Our starting design is a nanobody that sets all three CDR loops and part of its framework against a relaxase from Enterobacterales. The structures and binding effects are model predictions, so experiments might tell a different story.

The target sequence: MLIRVKGYNDGGKEYLEEGKKNGRDLTREELDDRVILYGDLDLTQMIYRQIPDKGQERYVSFTLSFREEYVANETLLAITQEFKDFLMYAYEEEEYNFYAEAHIPKIKFLPDQKTGKMIERKPHIHILVPRKICYPAGK

The starting nanobody, numbered sequentially along its chain: EVQLVESGGGLVQAGESLRLSCAASGSISRAIYMGWYRQPPGKQREGVAAILRDGTPYYAESVKGRFAISKANAKNTVYLQMNSLRPEDTAVYYCKVFIRPGYYWGQGTQVTVSS

Structure prediction before any mutation:
């Protein structure tokens, strides 16, 4: 499992719902099933959008990428819970906001646009954490 | 198991106010957050406002400054005060409560704002 971390100012909901084009005209709905693992995406967006926008990163995105072609939903839920507990161990639940969803490939193989080689698409967990709610422990 | 019942919807003219209520059949003291969502005609459901357990409110940009969310834990009730209503606020309004591990949704109440 590979973990990528990047901060963003906005656009998290649009990315998860609509996706990026990889030089193809396929939509998120055509490429993936979206499975909510924790939280509420509209709430997460409302929270990070209410941070005064000074061009700074307002949320952090984590992408958990699997090497397996198939990961059971129960395993995705368990990994998400473990990751949340690890990431937020110093905080009470009320002190942060955490959203997670899995993208499960509907289309398991796509040709690489440059090489024509078939690339197997694998499950991911996408996690959004607004930068506002991380309160100090002991409040 | 929590059941949610929305009330207070109706037909009003632009510029008027409505107050929505969401009564819960069970305790909402354990709720991590509560919120209001709306589904405009022919559109997807969208988040309107949320209130965290500590009482901190959050709003969608389209309603900020016009709508106010509140709760009364002793009454197991969440409120949405909607002021300066516009025709684009016309939607079915749903209450939602997050109590780990899941969500509970109300049945919805219609709000119609005529010009």

The binder's Tyr33, Tyr37 and Lys96 gather around target Asp40, while its Tyr58 lies along a nearby helix. Its Arg53 and Arg100 pair with target Glu94 and Glu93. Each round modifies the best design so far, which we call the parent sequence.

We begin with p.Pro57Ser/p.Tyr58Arg/p.Arg100Glu. The proline grazes target Gln50, the tyrosine covers target Met46, Ile47 and Gln50 and hydrogen-bonds to Lys132, and the arginine pairs with target Glu93. This variant's predicted affinity is lower than the parent's. Binder Arg58 hydrogen-bonds to target Gln50 instead, and binder Glu100 bonds to target Tyr38 but sits near Glu93, so repulsion may contribute.

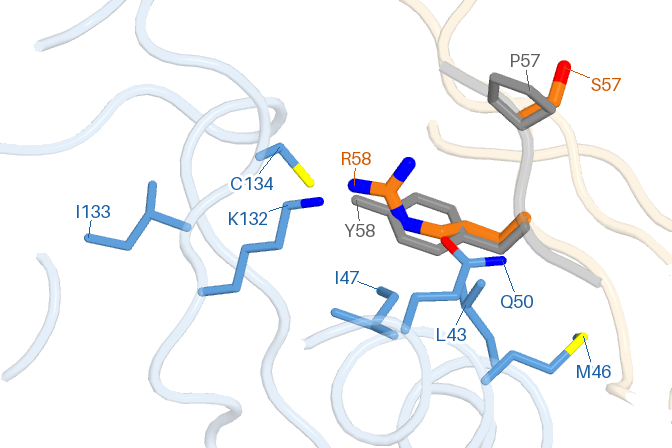
Here are p.Pro57Ser/p.Tyr58Arg near target Met46, Ile47 and Gln50, with old side chains gray, new ones orange and target residues blue. Only one of the repeated predictions is pictured each time, with dashes for its possible hydrogen bonds; the discussion ignores those that don't recur across predictions.

Round two is p.Tyr58His/p.Lys96Tyr/p.Tyr103Phe, changing the helix contact, the salt bridge to target Asp40 and a hydrogen bond to the target's Gly39 backbone. In this model, the binder appears far worse at binding. The histidine misses target Met46, the salt bridge becomes a hydrogen bond, and the Gly39 bond disappears. Leaving Asp40 without its positive partner is plausibly costly.

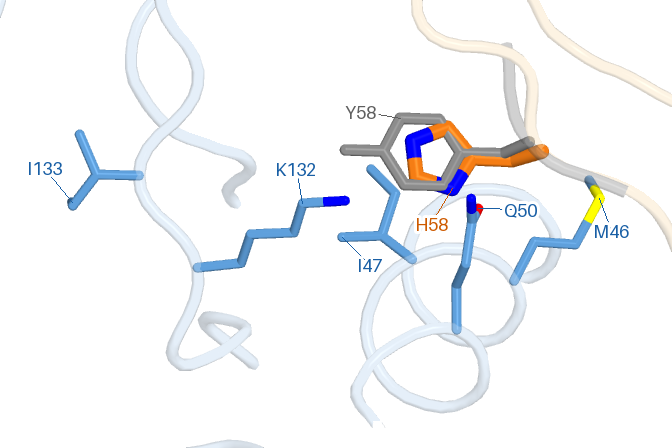
We see p.Tyr58His beside target Met46, Ile47 and Gln50.

Next comes p.Ile32Leu/p.Asp54Asn. The isoleucine rests against target Glu93, and the aspartate brushes target Tyr135. The pair makes predicted binding stronger and enters the parent sequence. Both contacts persist, while binder Tyr58 loses its hydrogen bond to target Lys132, so contacts don't explain the gain. Removing negative charge near an acidic patch may help.

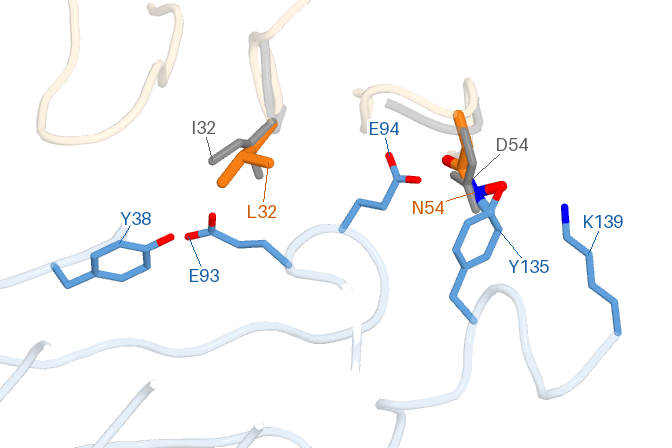
This is p.Ile32Leu/p.Asp54Asn with target Glu93, Glu94 and Tyr135.

In p.Arg53Leu/p.Tyr59Gly/p.Phe98Leu/p.Arg100Tyr, the outgoing arginines pair with the target's glutamates, the tyrosine skims target Met46, and the phenylalanine meets target Tyr38. The set is a predicted loss for binding. Both salt bridges go and binder Leu98 loses contact. Binder Tyr100 reaches target Tyr38, apparently too little compensation.

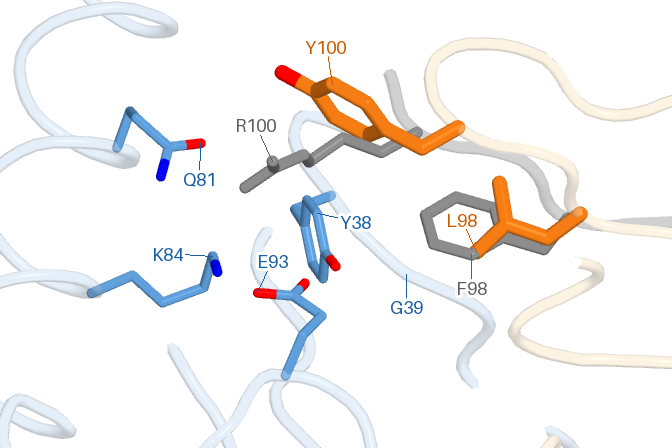
Target Tyr38, Lys84 and Glu93 accompany p.Phe98Leu/p.Arg100Tyr.

Round five, p.Lys96His/p.Phe98Trp, replaces partners of target Asp40 and Tyr38. Computed affinity falls below the parent's. The tryptophan spans target Tyr38 and Gly39, but histidine, usually uncharged, offers Asp40 only a hydrogen bond. Again the missing charge is a suspect.

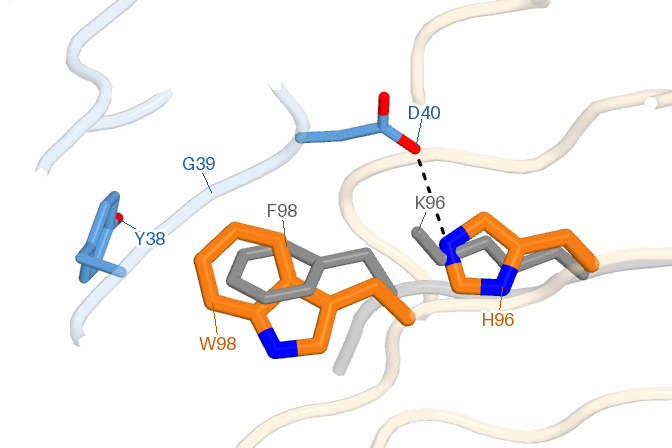
Here p.Lys96His/p.Phe98Trp appears beside target Tyr38, Gly39 and Asp40.

Now consider p.Asn54Phe/p.Tyr58Ile/p.Tyr59Phe/p.Arg100Pro. On the target, the old residues respectively brush Tyr135, cover the helix, graze Met46 and pair with Glu93. The modelled binder comes out worse at binding. Its Phe54 settles against target Glu94 and Tyr135, and the helix contacts survive. Proline touches target Glu93 without a salt bridge, but we cannot single out a cause.

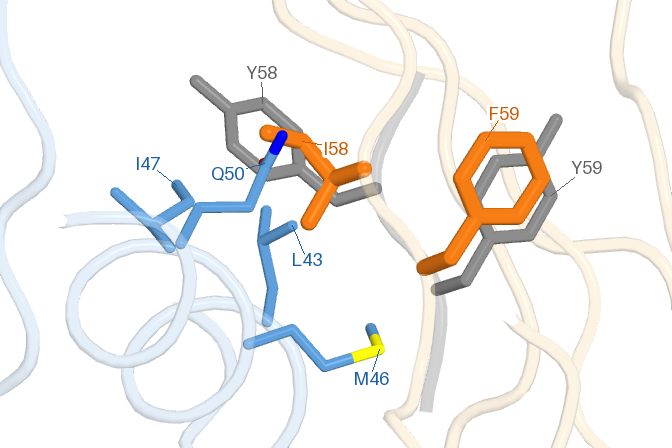
We see p.Tyr58Ile/p.Tyr59Phe against target Met46, Ile47 and Gln50.

Round seven is p.Leu52Arg/p.Arg53Asn/p.Tyr58Met/p.Arg100Gln, at positions touching the target's Leu43, Glu94, helix and Glu93. It makes predicted binding much weaker. Binder Arg52 contacts target Cys134 instead, the methionine shifts along the helix, and both glutamate salt bridges vanish, as does the hydrogen bond to target Gly39. These disruptions probably add up.

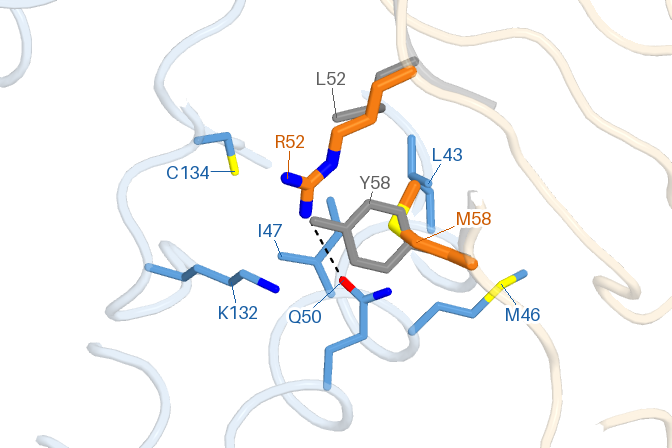
This is p.Leu52Arg/p.Tyr58Met among target Leu43, Ile47, Gln50 and Cys134.

With p.Leu32Ile/p.Arg53Leu/p.Phe98Leu/p.Tyr103Phe, we change the partners of target Glu93, Glu94, Tyr38 and Gly39. It is a large computed loss for binding. Each keeps its neighbor, but the Tyr38 contact fades, and the Glu94 salt bridge and Gly39 hydrogen bond are gone. Nonpolar contact seems a poor replacement here.

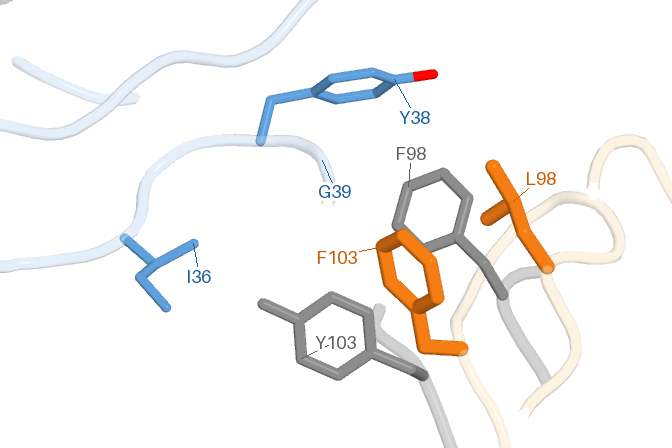
Target Tyr38 and Gly39 are drawn with p.Phe98Leu/p.Tyr103Phe.

Round nine is p.Tyr33Phe/p.Phe98Tyr. The first ring lies against target Asp40 and Leu43, the second against target Tyr38. Predicted affinity is similar, and the parent sequence stays. Binder Phe33 keeps both contacts, suggesting the hydroxyl is dispensable, while binder Tyr98 only skims target Tyr38 and Glu93.

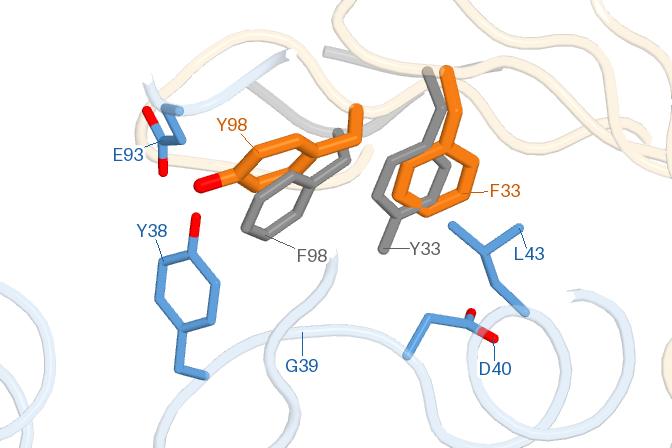
Here is p.Tyr33Phe/p.Phe98Tyr near target Tyr38, Asp40 and Leu43.

Next is p.Thr56Asp/p.Phe98Tyr/p.Ile99Lys, where only the phenylalanine has a steady contact, with target Tyr38. In this model, the binder appears better at binding, and all three substitutions carry forward. No new side chain makes firm contact, but binder Leu32 now reaches target Glu94, and binder Tyr58 reaches target Lys132. The benefit may be indirect, through loop positioning.

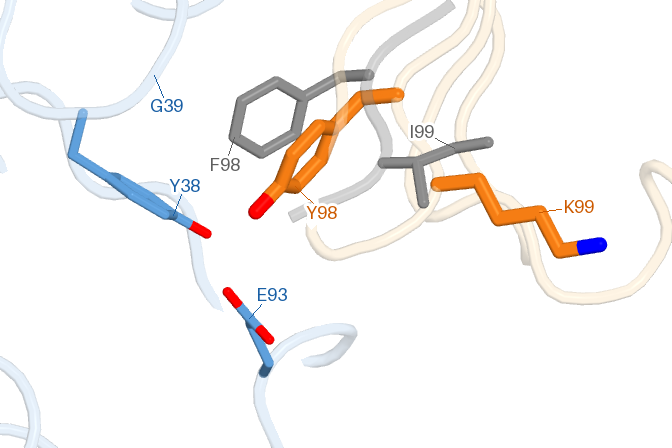
We see p.Phe98Tyr/p.Ile99Lys with target Tyr38, Gly39 and Glu93.

Round eleven, p.Tyr58Pro/p.Arg100Asp, replaces the ring on the target's helix and Lys132, and the salt bridge to its Glu93. Predicted binding is essentially no different, so the parent stays. Proline keeps the helix contacts, aspartate makes no steady contact, and binder Asn54 trades a hydrogen bond to the target backbone at Tyr135 for bonds at Glu94 and Cys134. That may compensate, and neither old residue looks indispensable.

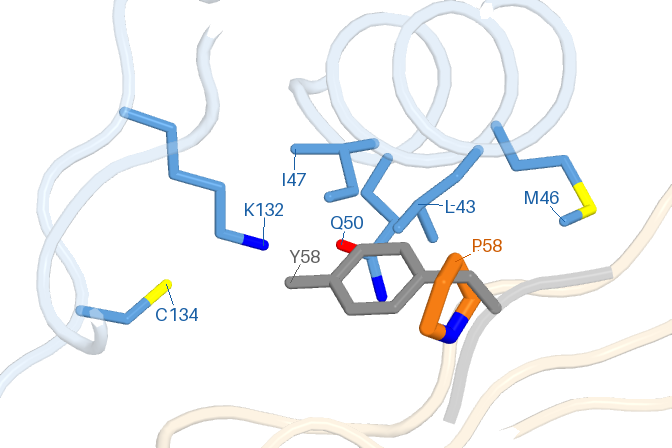
This is p.Tyr58Pro beside target Met46, Ile47 and Gln50.

In p.Leu52Ile/p.Arg100Lys, the leucine starts against target Leu43 and Cys134, and the arginine against target Glu93. The pair is computed to be binding-neutral and is not kept. Isoleucine retains only the Cys134 contact, while lysine preserves the salt bridge, probably a conservative enough exchange.

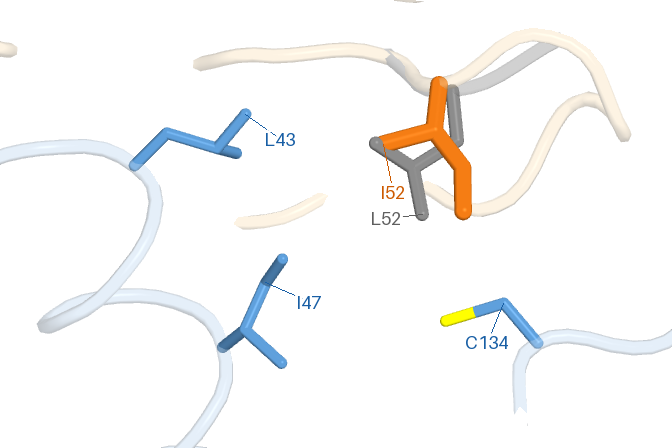
Target Leu43, Ile47 and Cys134 accompany p.Leu52Ile.

Then comes p.Arg53Tyr/p.Tyr59Ile/p.Tyr103Phe. On the target, the old residues pair with Glu94, brush Met46 and Gln50, and hydrogen-bond to Gly39. This variant's predicted affinity is lower. Binder Tyr53 leans on target Glu94 without complementing its charge, and binder Phe103 lacks the bonding hydroxyl. Either could contribute.

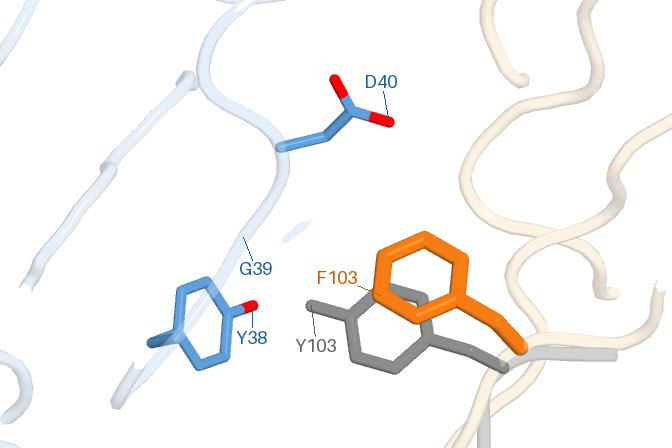
Here is p.Tyr103Phe near target Tyr38, Gly39 and Asp40.

Round fourteen is p.Tyr33Trp/p.Tyr58Arg, changing one ring on target Asp40 and Leu43 and another on the target's helix and Lys132. The modelled binder appears worse at binding. The new residues keep those contacts except Lys132, but binder Leu52 leaves target Leu43, and binder Asn54 loses its hydrogen bond to target Tyr135. Larger side chains may unsettle CDR2.

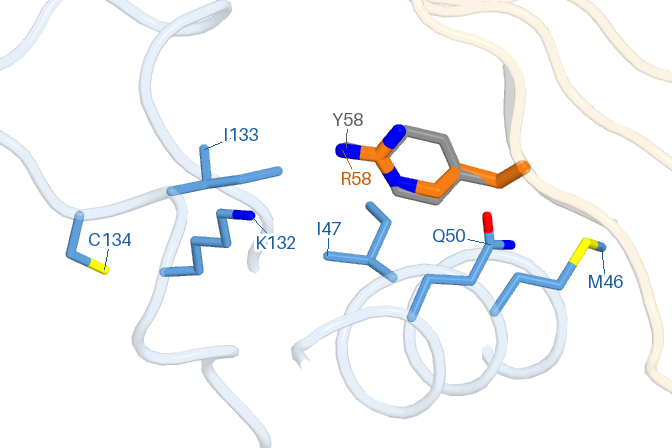
We see p.Tyr58Arg with target Met46, Ile47, Gln50 and Lys132.

Now take p.Arg53Ala/p.Tyr58Arg, replacing the partner of target Glu94 and that same helix-facing ring. It makes predicted binding weaker. Alanine touches Glu94 without a salt bridge, and arginine again misses target Lys132. A new backbone hydrogen bond from binder Tyr59 to target Gln50 apparently cannot make up the difference.

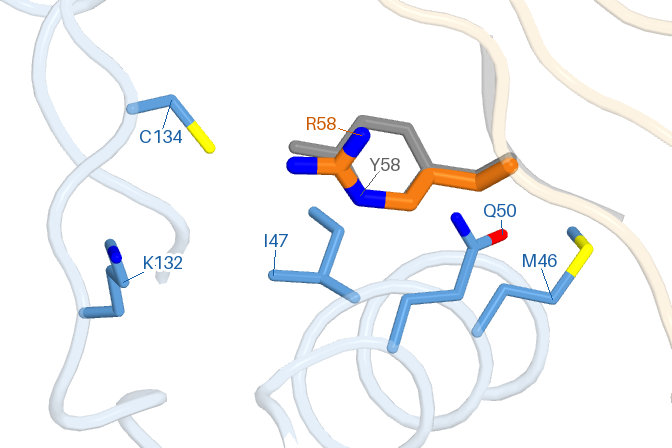
Target Met46, Ile47, Gln50 and Cys134 are drawn around p.Tyr58Arg.

Round sixteen is p.Tyr33Phe/p.Pro101Ala/p.Gly102Ile/p.Tyr103Asp. The first tyrosine lies on target Asp40 and Leu43, the second hydrogen-bonds to target Gly39, and the proline and glycine have no steady contact. The set is a predicted gain for binding and is kept. The phenylalanine preserves its packing, the alanine grazes target Tyr38, and the isoleucine and aspartate make no lasting contact. Binder Tyr98 takes over the bond to the target's Gly39 backbone, so a rearranged CDR3 may explain the gain.

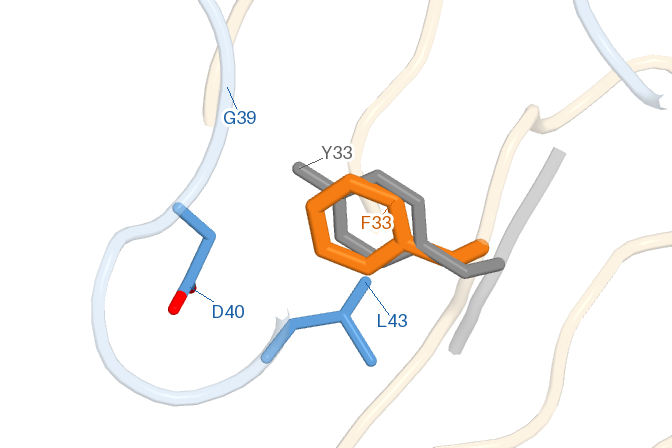
This is p.Tyr33Phe beside target Gly39, Asp40 and Leu43.

That gives our best design, predicted to bind far better than the start: EVQLVESGGGLVQAGESLRLSCAASGSISRALFMGWYRQPPGKQREGVAAILRNGDPYYAESVKGRFAISKANAKNTVYLQMNSLRPEDTAVYYCKVYKRAIDYWGQGTQVTVSS

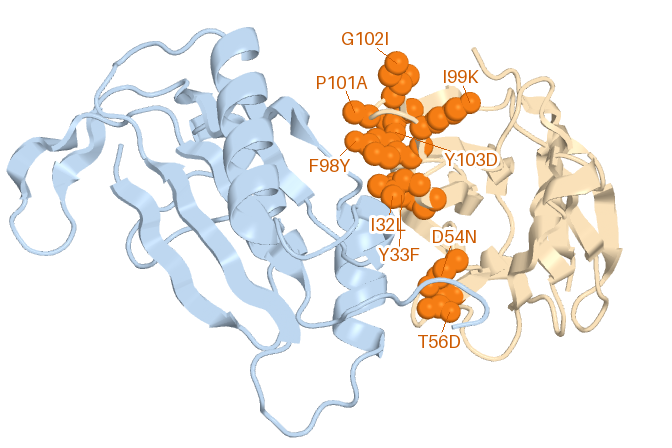
The whole final complex shows the target in pale blue, the binder in pale orange, and side chains that differ from the start as orange spheres.

So what does this target want? The predictions favor positive partners for its acids: binder Lys96 at target Asp40, and binder Arg53 at target Glu94. Every variant replacing either fares worse, though always alongside other substitutions.

Around those pairs, they favor nonpolar and aromatic packing, with binder Phe33 and Leu52 on target Leu43, binder Leu32 against the two glutamates, and binder Tyr58 along the helix. They also favor hydrogen bonds from binder Tyr37 to target Asp40, from the binder's Gly47 backbone to target Asp42, and from binder Asn54 and Tyr98 to the target backbone at Tyr135 and Gly39.

Binder position 100 looks more forgiving, and position 58 can accommodate proline in at least one setting. The predictions argue against combinations that neutralize binder position 53 or 96, put arginine at 58, or leave the target's Gly39 backbone without a hydrogen-bond partner.